# A nanobody against beta-lactamase, substitution by substitution

The target, a beta-lactamase from Pseudomonadota: MLKTLLISTFTITLSFSVWANDAFFQGAEALDKGDVKSAISLFEKAYSEGHSIAPYTIGVLYEKGEGVKQDFYQAKIWYTKAADKGHEGAKSRLPFVEAQITALEEGN

The starting binder, a 122-residue nanobody: EVQLQASGGGFVQPGGSLRLSCAASGAIVDILLMGWFRQAPGKEREFVSAITADSTGEHYYADSVKGRFTISRDNSKNTVYLQMNSLRAEDTATYYCAWYVLDSYGRFRLYWGQGTQVTVSS

Folding the sequences together gives this model.
Amino acid sequence: MLKTLLISTFTITLSFSVWANDAFFQGAEALDKGDVKSAISLFEKAYSEGHSIAPYTIGVLYEKGEGVKQDFYQAKIWYTKAADKGHEGAKSRLPFVEAQITALEEGN
Amino acid sequence: EVQLQASGGGFVQPGGSLRLSCAASGAIVDILLMGWFRQAPGKEREFVSAITADSTGEHYYADSVKGRFTISRDNSKNTVYLQMNSLRAEDTATYYCAWYVLDSYGRFRLYWGQGTQVTVSS
């Protein structure tokens, strides 16, 4: 029983490791099917594996309000994570998102 | 609708080179990522390479192709390329392009192209 369970777990783990570089596309596929929770989890997995595109994508979702309610504070958080990984698109979006936050706080 | 057309596959000897192209058409509002996947008979589809659409052109490669394959893009033609050098038998597969975009209906969508066959054989 233990050896059989280890073999099954090993096979799943090995397959998962081979697919680690495409966790972002798995997340995008989940989002396309409307499964936002799974998509975000897969994007966070891609982020933990060093892919700056994943937090950038989450930032875009919050900035545009597609699939989630628009939230410039969340967009800033996620763009900052992508920028810390060297994503230039996220760096260029941060000033626009920060201006929106400032406008919200001043125009209340 | 966004449509993707992949091309450039063929037969090549080991050590040879091929260049794949994938052109996108349709109303695209924003592009996040463009990538290549491949699937050999009896195997699962696997990631090959991806490039971001922003000015940085940040790129990613599967370990099995790193140093041999180069992804690039031409945003003026809505086209992504995969230059495949030092081809090996294990690179034999159907190659698919995939784009993650914001379409004109306001949806974040993953679009897939039709496959183009790459065969590396003596």

## The site

The site is a largely helical face. Target F24, F25, A28, T57, V60 and L61 offer nonpolar surface, with acidic D22, E29 and D32 and polar H51 and S52 nearby. The nanobody engages it through all three CDR loops and framework residues F37, F47 and Y60. Numbering runs sequentially along each chain, not by an antibody scheme.

Every structure and binding effect here comes from computation, not experiment. Each variant is built on the running best and compared with it, and substitutions always refer to the binder.

## The CDR loops and the helical face

Status of Y105N: predicted affinity is about level with the starting design. Neither side chain at this CDR3 position holds a target contact. A new hydrogen bond from the backbone of binder Y61 to target N21 brings no evident benefit, and the start remains the running best.

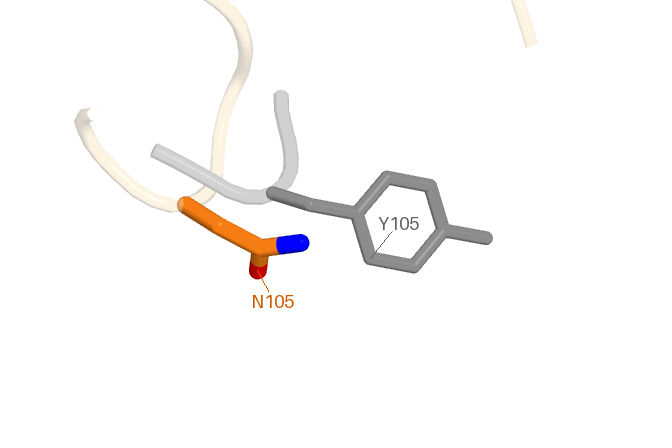
Y105N with the old binder laid onto the new pose, old side chain gray and new orange; target residues, blue in these close-ups, are too distant to appear. In every panel, a dashed line is a polar contact in that particular model; some don't hold up in repeat predictions, and the text doesn't count them.

Where D30T + L32N + D54P is made, predicted affinity slips. Binder L32 originally rests on target T57, D54 grazes target H87 and E88, and D30 has no lasting contact. The variant cannot be placed reliably, so a cost from polar asparagine or rigid proline is conjecture.

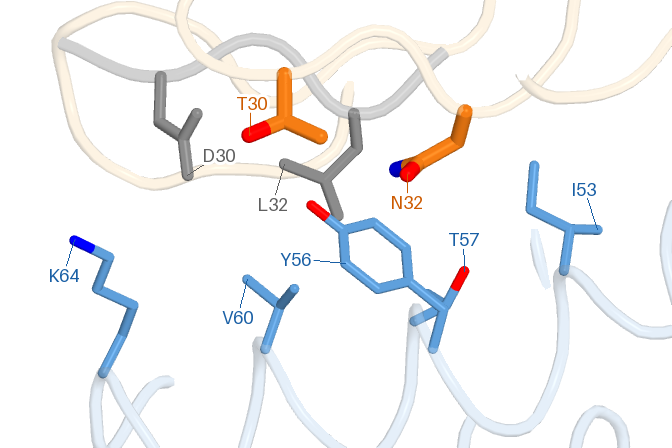
L32N and D30T with target I53, Y56, T57, V60 and K64.

Scoring A50K + A98R + L110T suggests roughly unchanged binding. The pose shifts: binder K50 keeps alanine's contact with target F25, while R98 trades it for salt bridges to target E29 and D32. Binder T110 touches only target D32, where leucine covered F25, A28 and E29. Binder Y100 loses target F24, and R109 loses its salt bridge to target D32. Gains and losses may cancel, and nothing is carried forward.

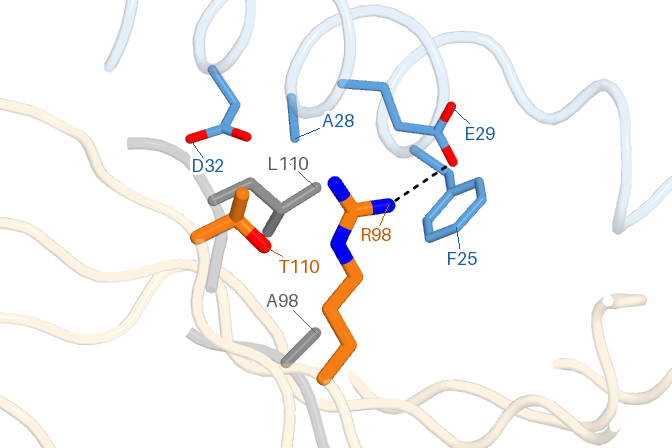
L110T and A98R with target F25, A28, E29 and D32.

Status of D30T + F108Y + R109S: predicted affinity is diminished. The substitutions add a hydroxyl to the ring lying against target V60 and L61 and remove the charge paired with target D32. Either could matter, but the modelled complex is too uncertain to tell.

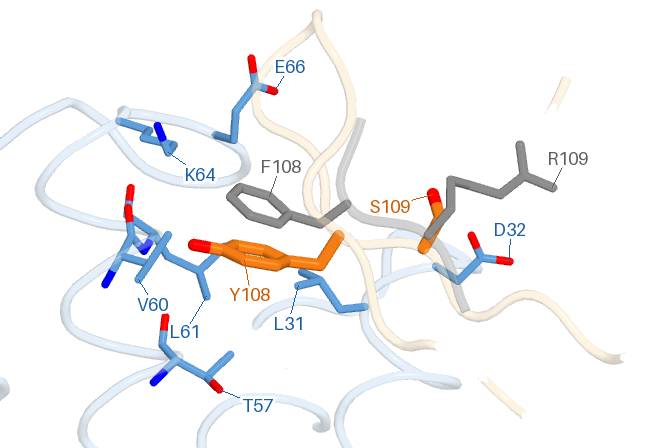
F108Y and R109S laid onto the earlier pose, with target L31, D32, T57, V60, L61, K64 and E66.

With L33I + L102A + L110N, expected affinity falls. Binder L33 and L110 both lie against target F25 beforehand, while L102 only brushes target K64. Reshaping one nonpolar contact and making another polar may be costly, though no dependable pose emerges.

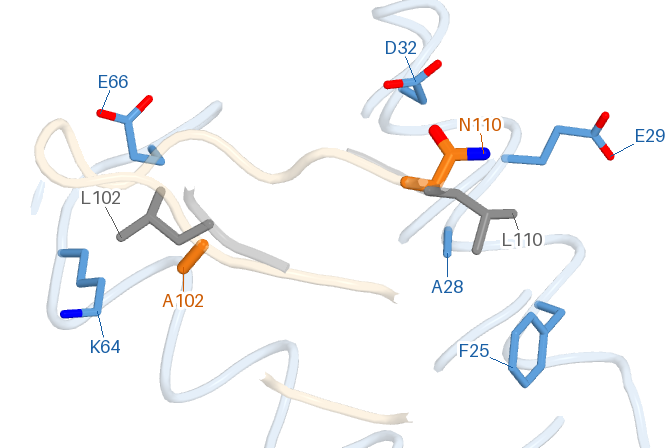
L110N and L102A laid onto the earlier pose, with target F25, A28, E29, D32, K64 and E66.

Scoring L32Y + G35S + A98G suggests poorer binding. A larger ring replaces the leucine on target T57, and two small residues beside target F25 change size. The new placement is uncertain, leaving the cause open and the starting design in the lead.

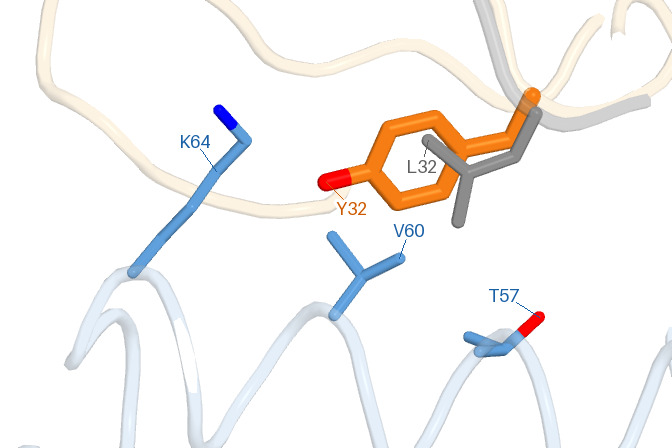
L32Y laid onto the earlier pose, with target T57, V60 and K64.

## Around target F24 and F25

Status of S55E + Y100F + L102K: predicted affinity is greatly improved. Binder F100 keeps tyrosine's contacts with target F24, A28 and T57 and adds L31, so shedding the hydroxyl plausibly suits these mostly nonpolar surroundings. Binder K102 hydrogen-bonds to target Y56, where leucine only skimmed K64. Position 55 stays out of steady contact, and binder R109 loses its salt bridge. The credit cannot be divided, and all three enter the running best.

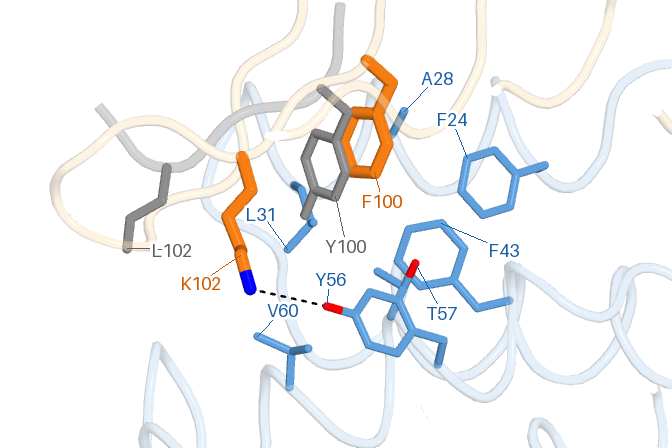
Y100F and L102K with target F24, A28, L31, F43, Y56, T57 and V60.

Where L33Y is made, predicted affinity climbs. Tyrosine preserves leucine's contacts with target F24 and F25, extends to D22, H51 and I53, and hydrogen-bonds to D22 and H51. A ring with a polar tip appears to suit this boundary between aromatic and polar surface. Binder D54 also gains a hydrogen bond to target H87, although binder E55 now sits against the like-charged target E88. L33Y is carried forward.

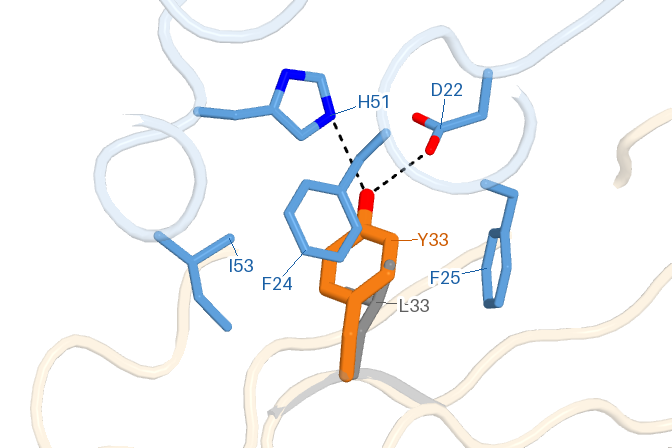
L33Y with target D22, F24, F25, H51 and I53.

Scoring T56L + Y105N + F108M suggests better binding. Binder L56 settles against target G86, which threonine hardly reached. Binder M108 covers the same target residues as phenylalanine (L31, T57, V60 and L61), N105 stays clear, and R109 regains its salt bridge to target D32. The added CDR2 contact is a plausible contributor, but is not isolated. This becomes the running best.

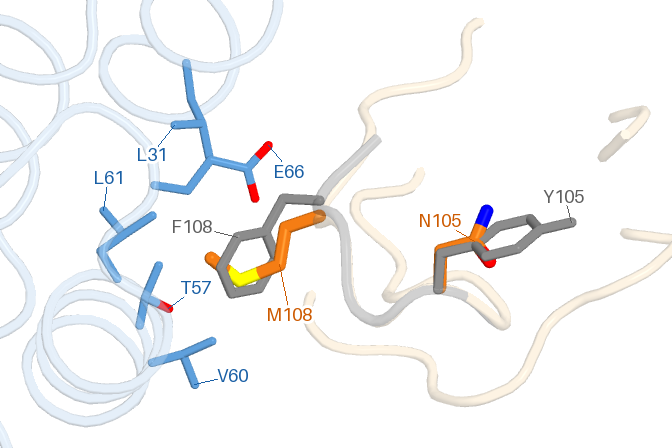
F108M and Y105N with target L31, T57, V60, L61 and E66.

Status of A98L + K102V + L110F: predicted affinity is sharply diminished. Binder L98 loses alanine's contact with target F25. Binder F110 touches only target D32, giving up F25, A28, E29 and a backbone hydrogen bond. Position 102 is marginal with either lysine or valine. The pose shifts, and despite new contacts elsewhere, binder Y33 loses both hydrogen bonds. The added bulk may displace the binder.

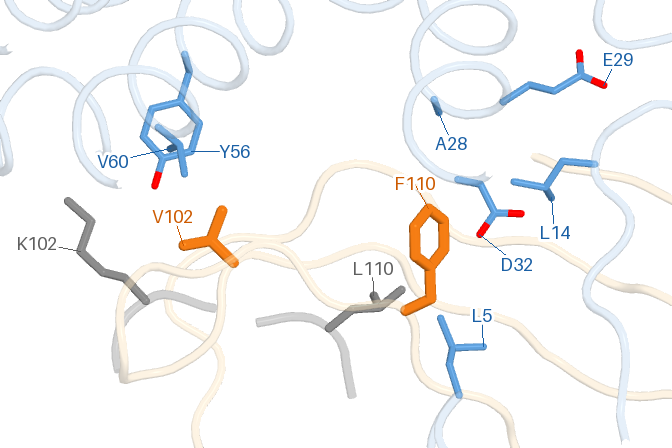
L110F and K102V with target L5, L14, A28, E29, D32, Y56 and V60.

## CDR1, CDR2 and the edges of the interface

With Y33L + L56S + E58Q, expected affinity drops steeply. Binder L33 reaches only target F24 and F25, and S56 retains just a trace of contact with target G86 and E88. Binder Q58 still hydrogen-bonds to target S52, but swaps a bond to that residue's backbone for one to the backbone of K85. Reversing the helpful L33Y probably explains part of the loss.

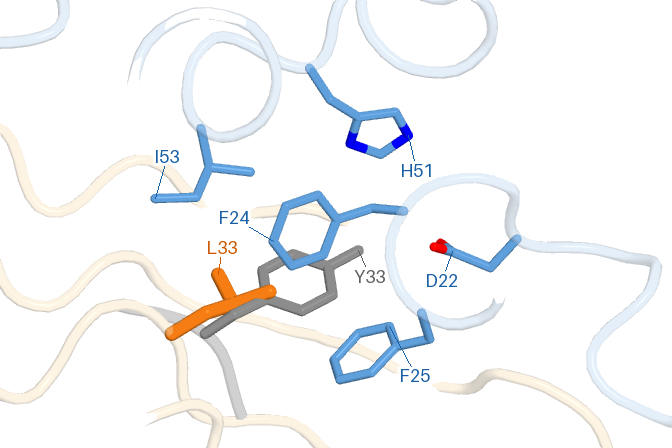
Y33L with target D22, F24, F25, H51 and I53.

Scoring Y33A suggests poorer binding. Alanine still touches target F24 and F25 but cannot reach D22, H51 or I53. Binder F47 also loses target F25, and binder Y60 its hydrogen bond to the backbone of target G50. This single substitution supports the value of tyrosine's reach.

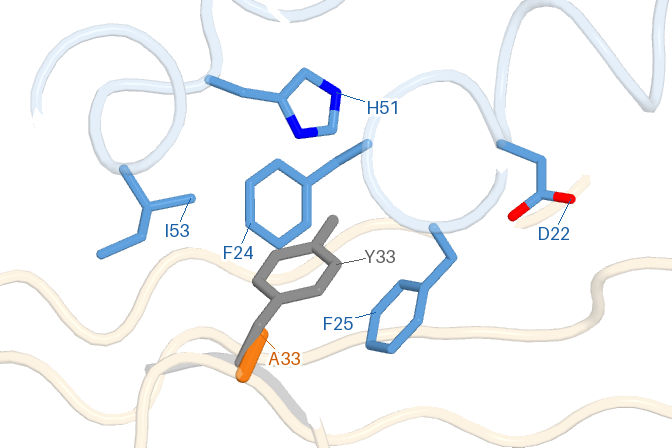
Y33A with target D22, F24, F25, H51 and I53.

Status of I31V + S104E + M108F: predicted affinity is essentially retained. Binder positions 31 and 104 stay off the target, and phenylalanine at 108 meets the same four residues as methionine. Binder L32 gains target I53, while R109 loses its salt bridge. Either nonpolar side chain seems to serve at 108, and the running best stands.

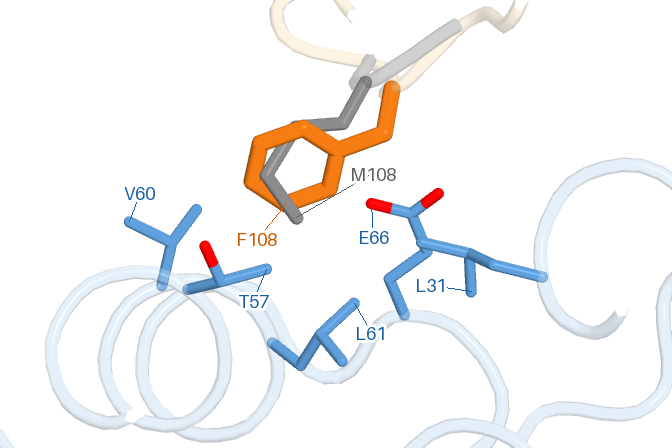
M108F with target L31, T57, V60, L61 and E66.

Where V29F + G57D + S104E is made, modelled affinity is about preserved. None of these positions holds a target contact before or after. Binder L56 gains target H87 and binder R107 gains target E66, while binder L32 loses target Y56 and the R109 salt bridge lapses. The variant is not kept.

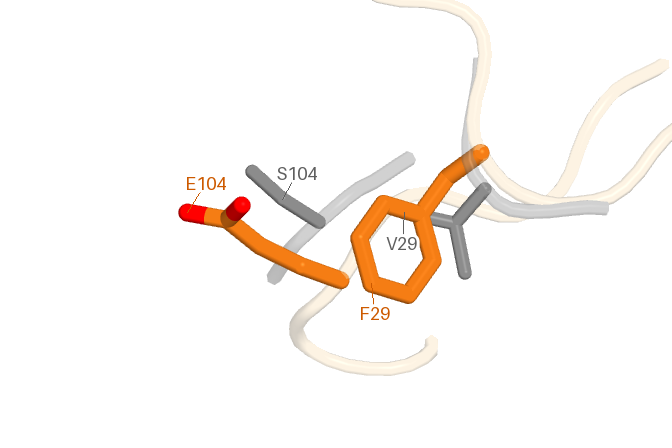
V29F and S104E, with no target residue near enough to draw.

Scoring Y33V + T52Y + L110D suggests much poorer binding. Valine lacks tyrosine's hydroxyl, a bulky ring replaces the threonine against target I53, and aspartate replaces a leucine beside acidic target E29 and D32. Lost bonds, crowding and repulsion are all possible, but there is no trustworthy pose to check.

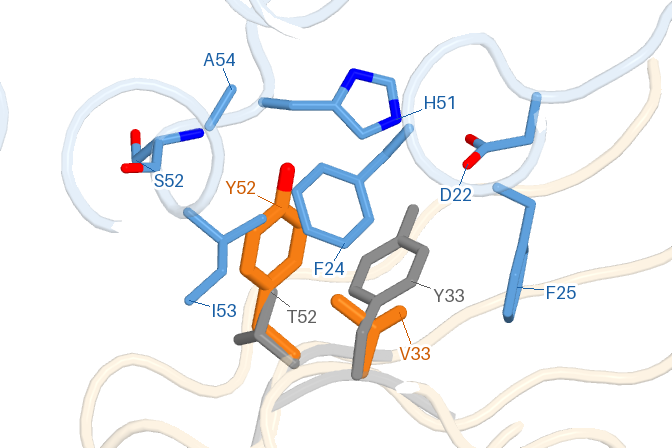
Y33V and T52Y laid onto the earlier pose, with target D22, F24, F25, H51, S52, I53 and A54.

Status of Y33R + D54M + L56N: predicted affinity is diminished. Binder R33 forms a salt bridge with target D22 and keeps F24, F25 and the H51 hydrogen bond, but misses I53. Binder M54 exchanges a hydrogen bond to target H87 for broader contact, and N56 leaves target G86. Binder A98 loses target F25, and L110 its backbone hydrogen bond. The new charge pair apparently cannot offset these losses.

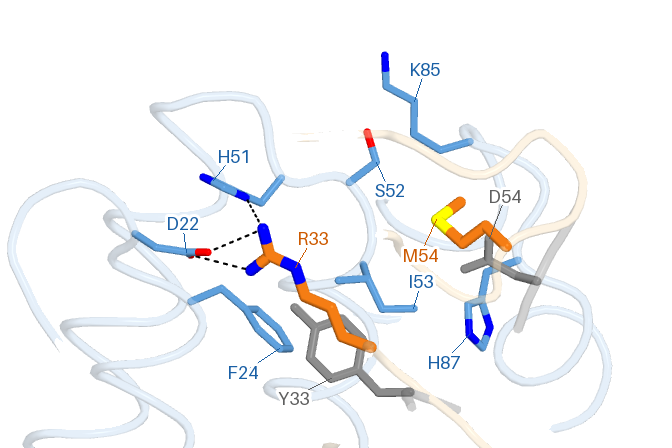
Y33R and D54M with target D22, F24, H51, S52, I53, K85 and H87.

With L32I + L56G + K102G, predicted affinity falls sharply. Binder I32 adds target F24 and I53 to its Y56 contact, but neither glycine holds the target, and binder Y33 loses its hold on target D22. Glycine may also loosen the two loops. The running best is unchanged.

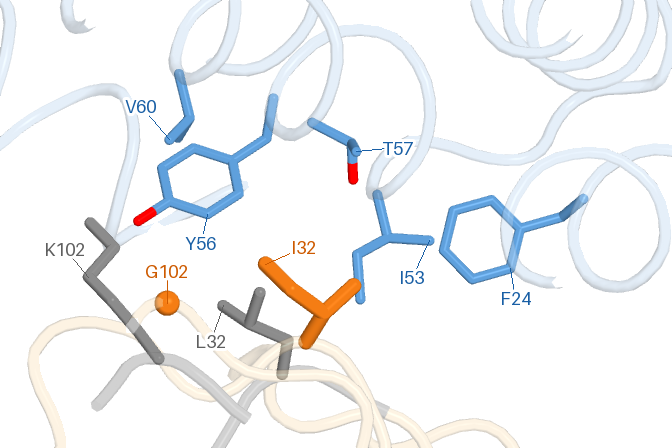
L32I and K102G with target F24, I53, Y56, T57 and V60.

## The interface as a whole

The best design overall carries L33Y + S55E + T56L + Y100F + L102K + Y105N + F108M. Its interface is modelled with confidence, and its predicted binding is far better than the start's.

Its sequence: EVQLQASGGGFVQPGGSLRLSCAASGAIVDILYMGWFRQAPGKEREFVSAITADELGEHYYADSVKGRFTISRDNSKNTVYLQMNSLRAEDTATYYCAWFVKDSNGRMRLYWGQGTQVTVSS

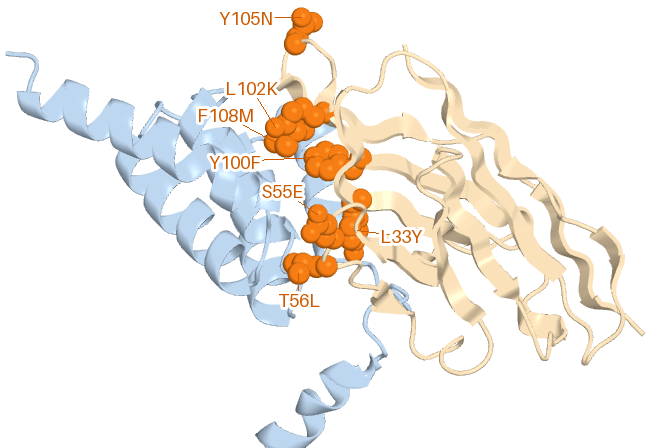
The final complex, target pale blue and binder pale orange, with side chains that differ from the start as orange spheres.

The predictions favor covering target F24 and F25 while reaching their polar neighbors. Tyrosine at binder 33 has the clearest support, bonding to target D22 and H51. They also favor nonpolar CDR3 side chains against the helices: phenylalanine at 100, methionine or phenylalanine at 108, and leucine at 110, with a small alanine at 98. In CDR2, the favored design sets L56 against target G86 and hydrogen-bonds D54 and E58 to target H87 and S52. Apart from position 33, these preferences rest on combined substitutions.

The predictions argue against shortening residue 33 and, less directly, against adding bulk at 98 and 110 together, placing an acid at 110, or using small or polar residues at 56. The salt bridge from binder R109 comes and goes without tracking predicted affinity, and changes at 29, 31, 57, 104 and 105, away from the target, show little effect.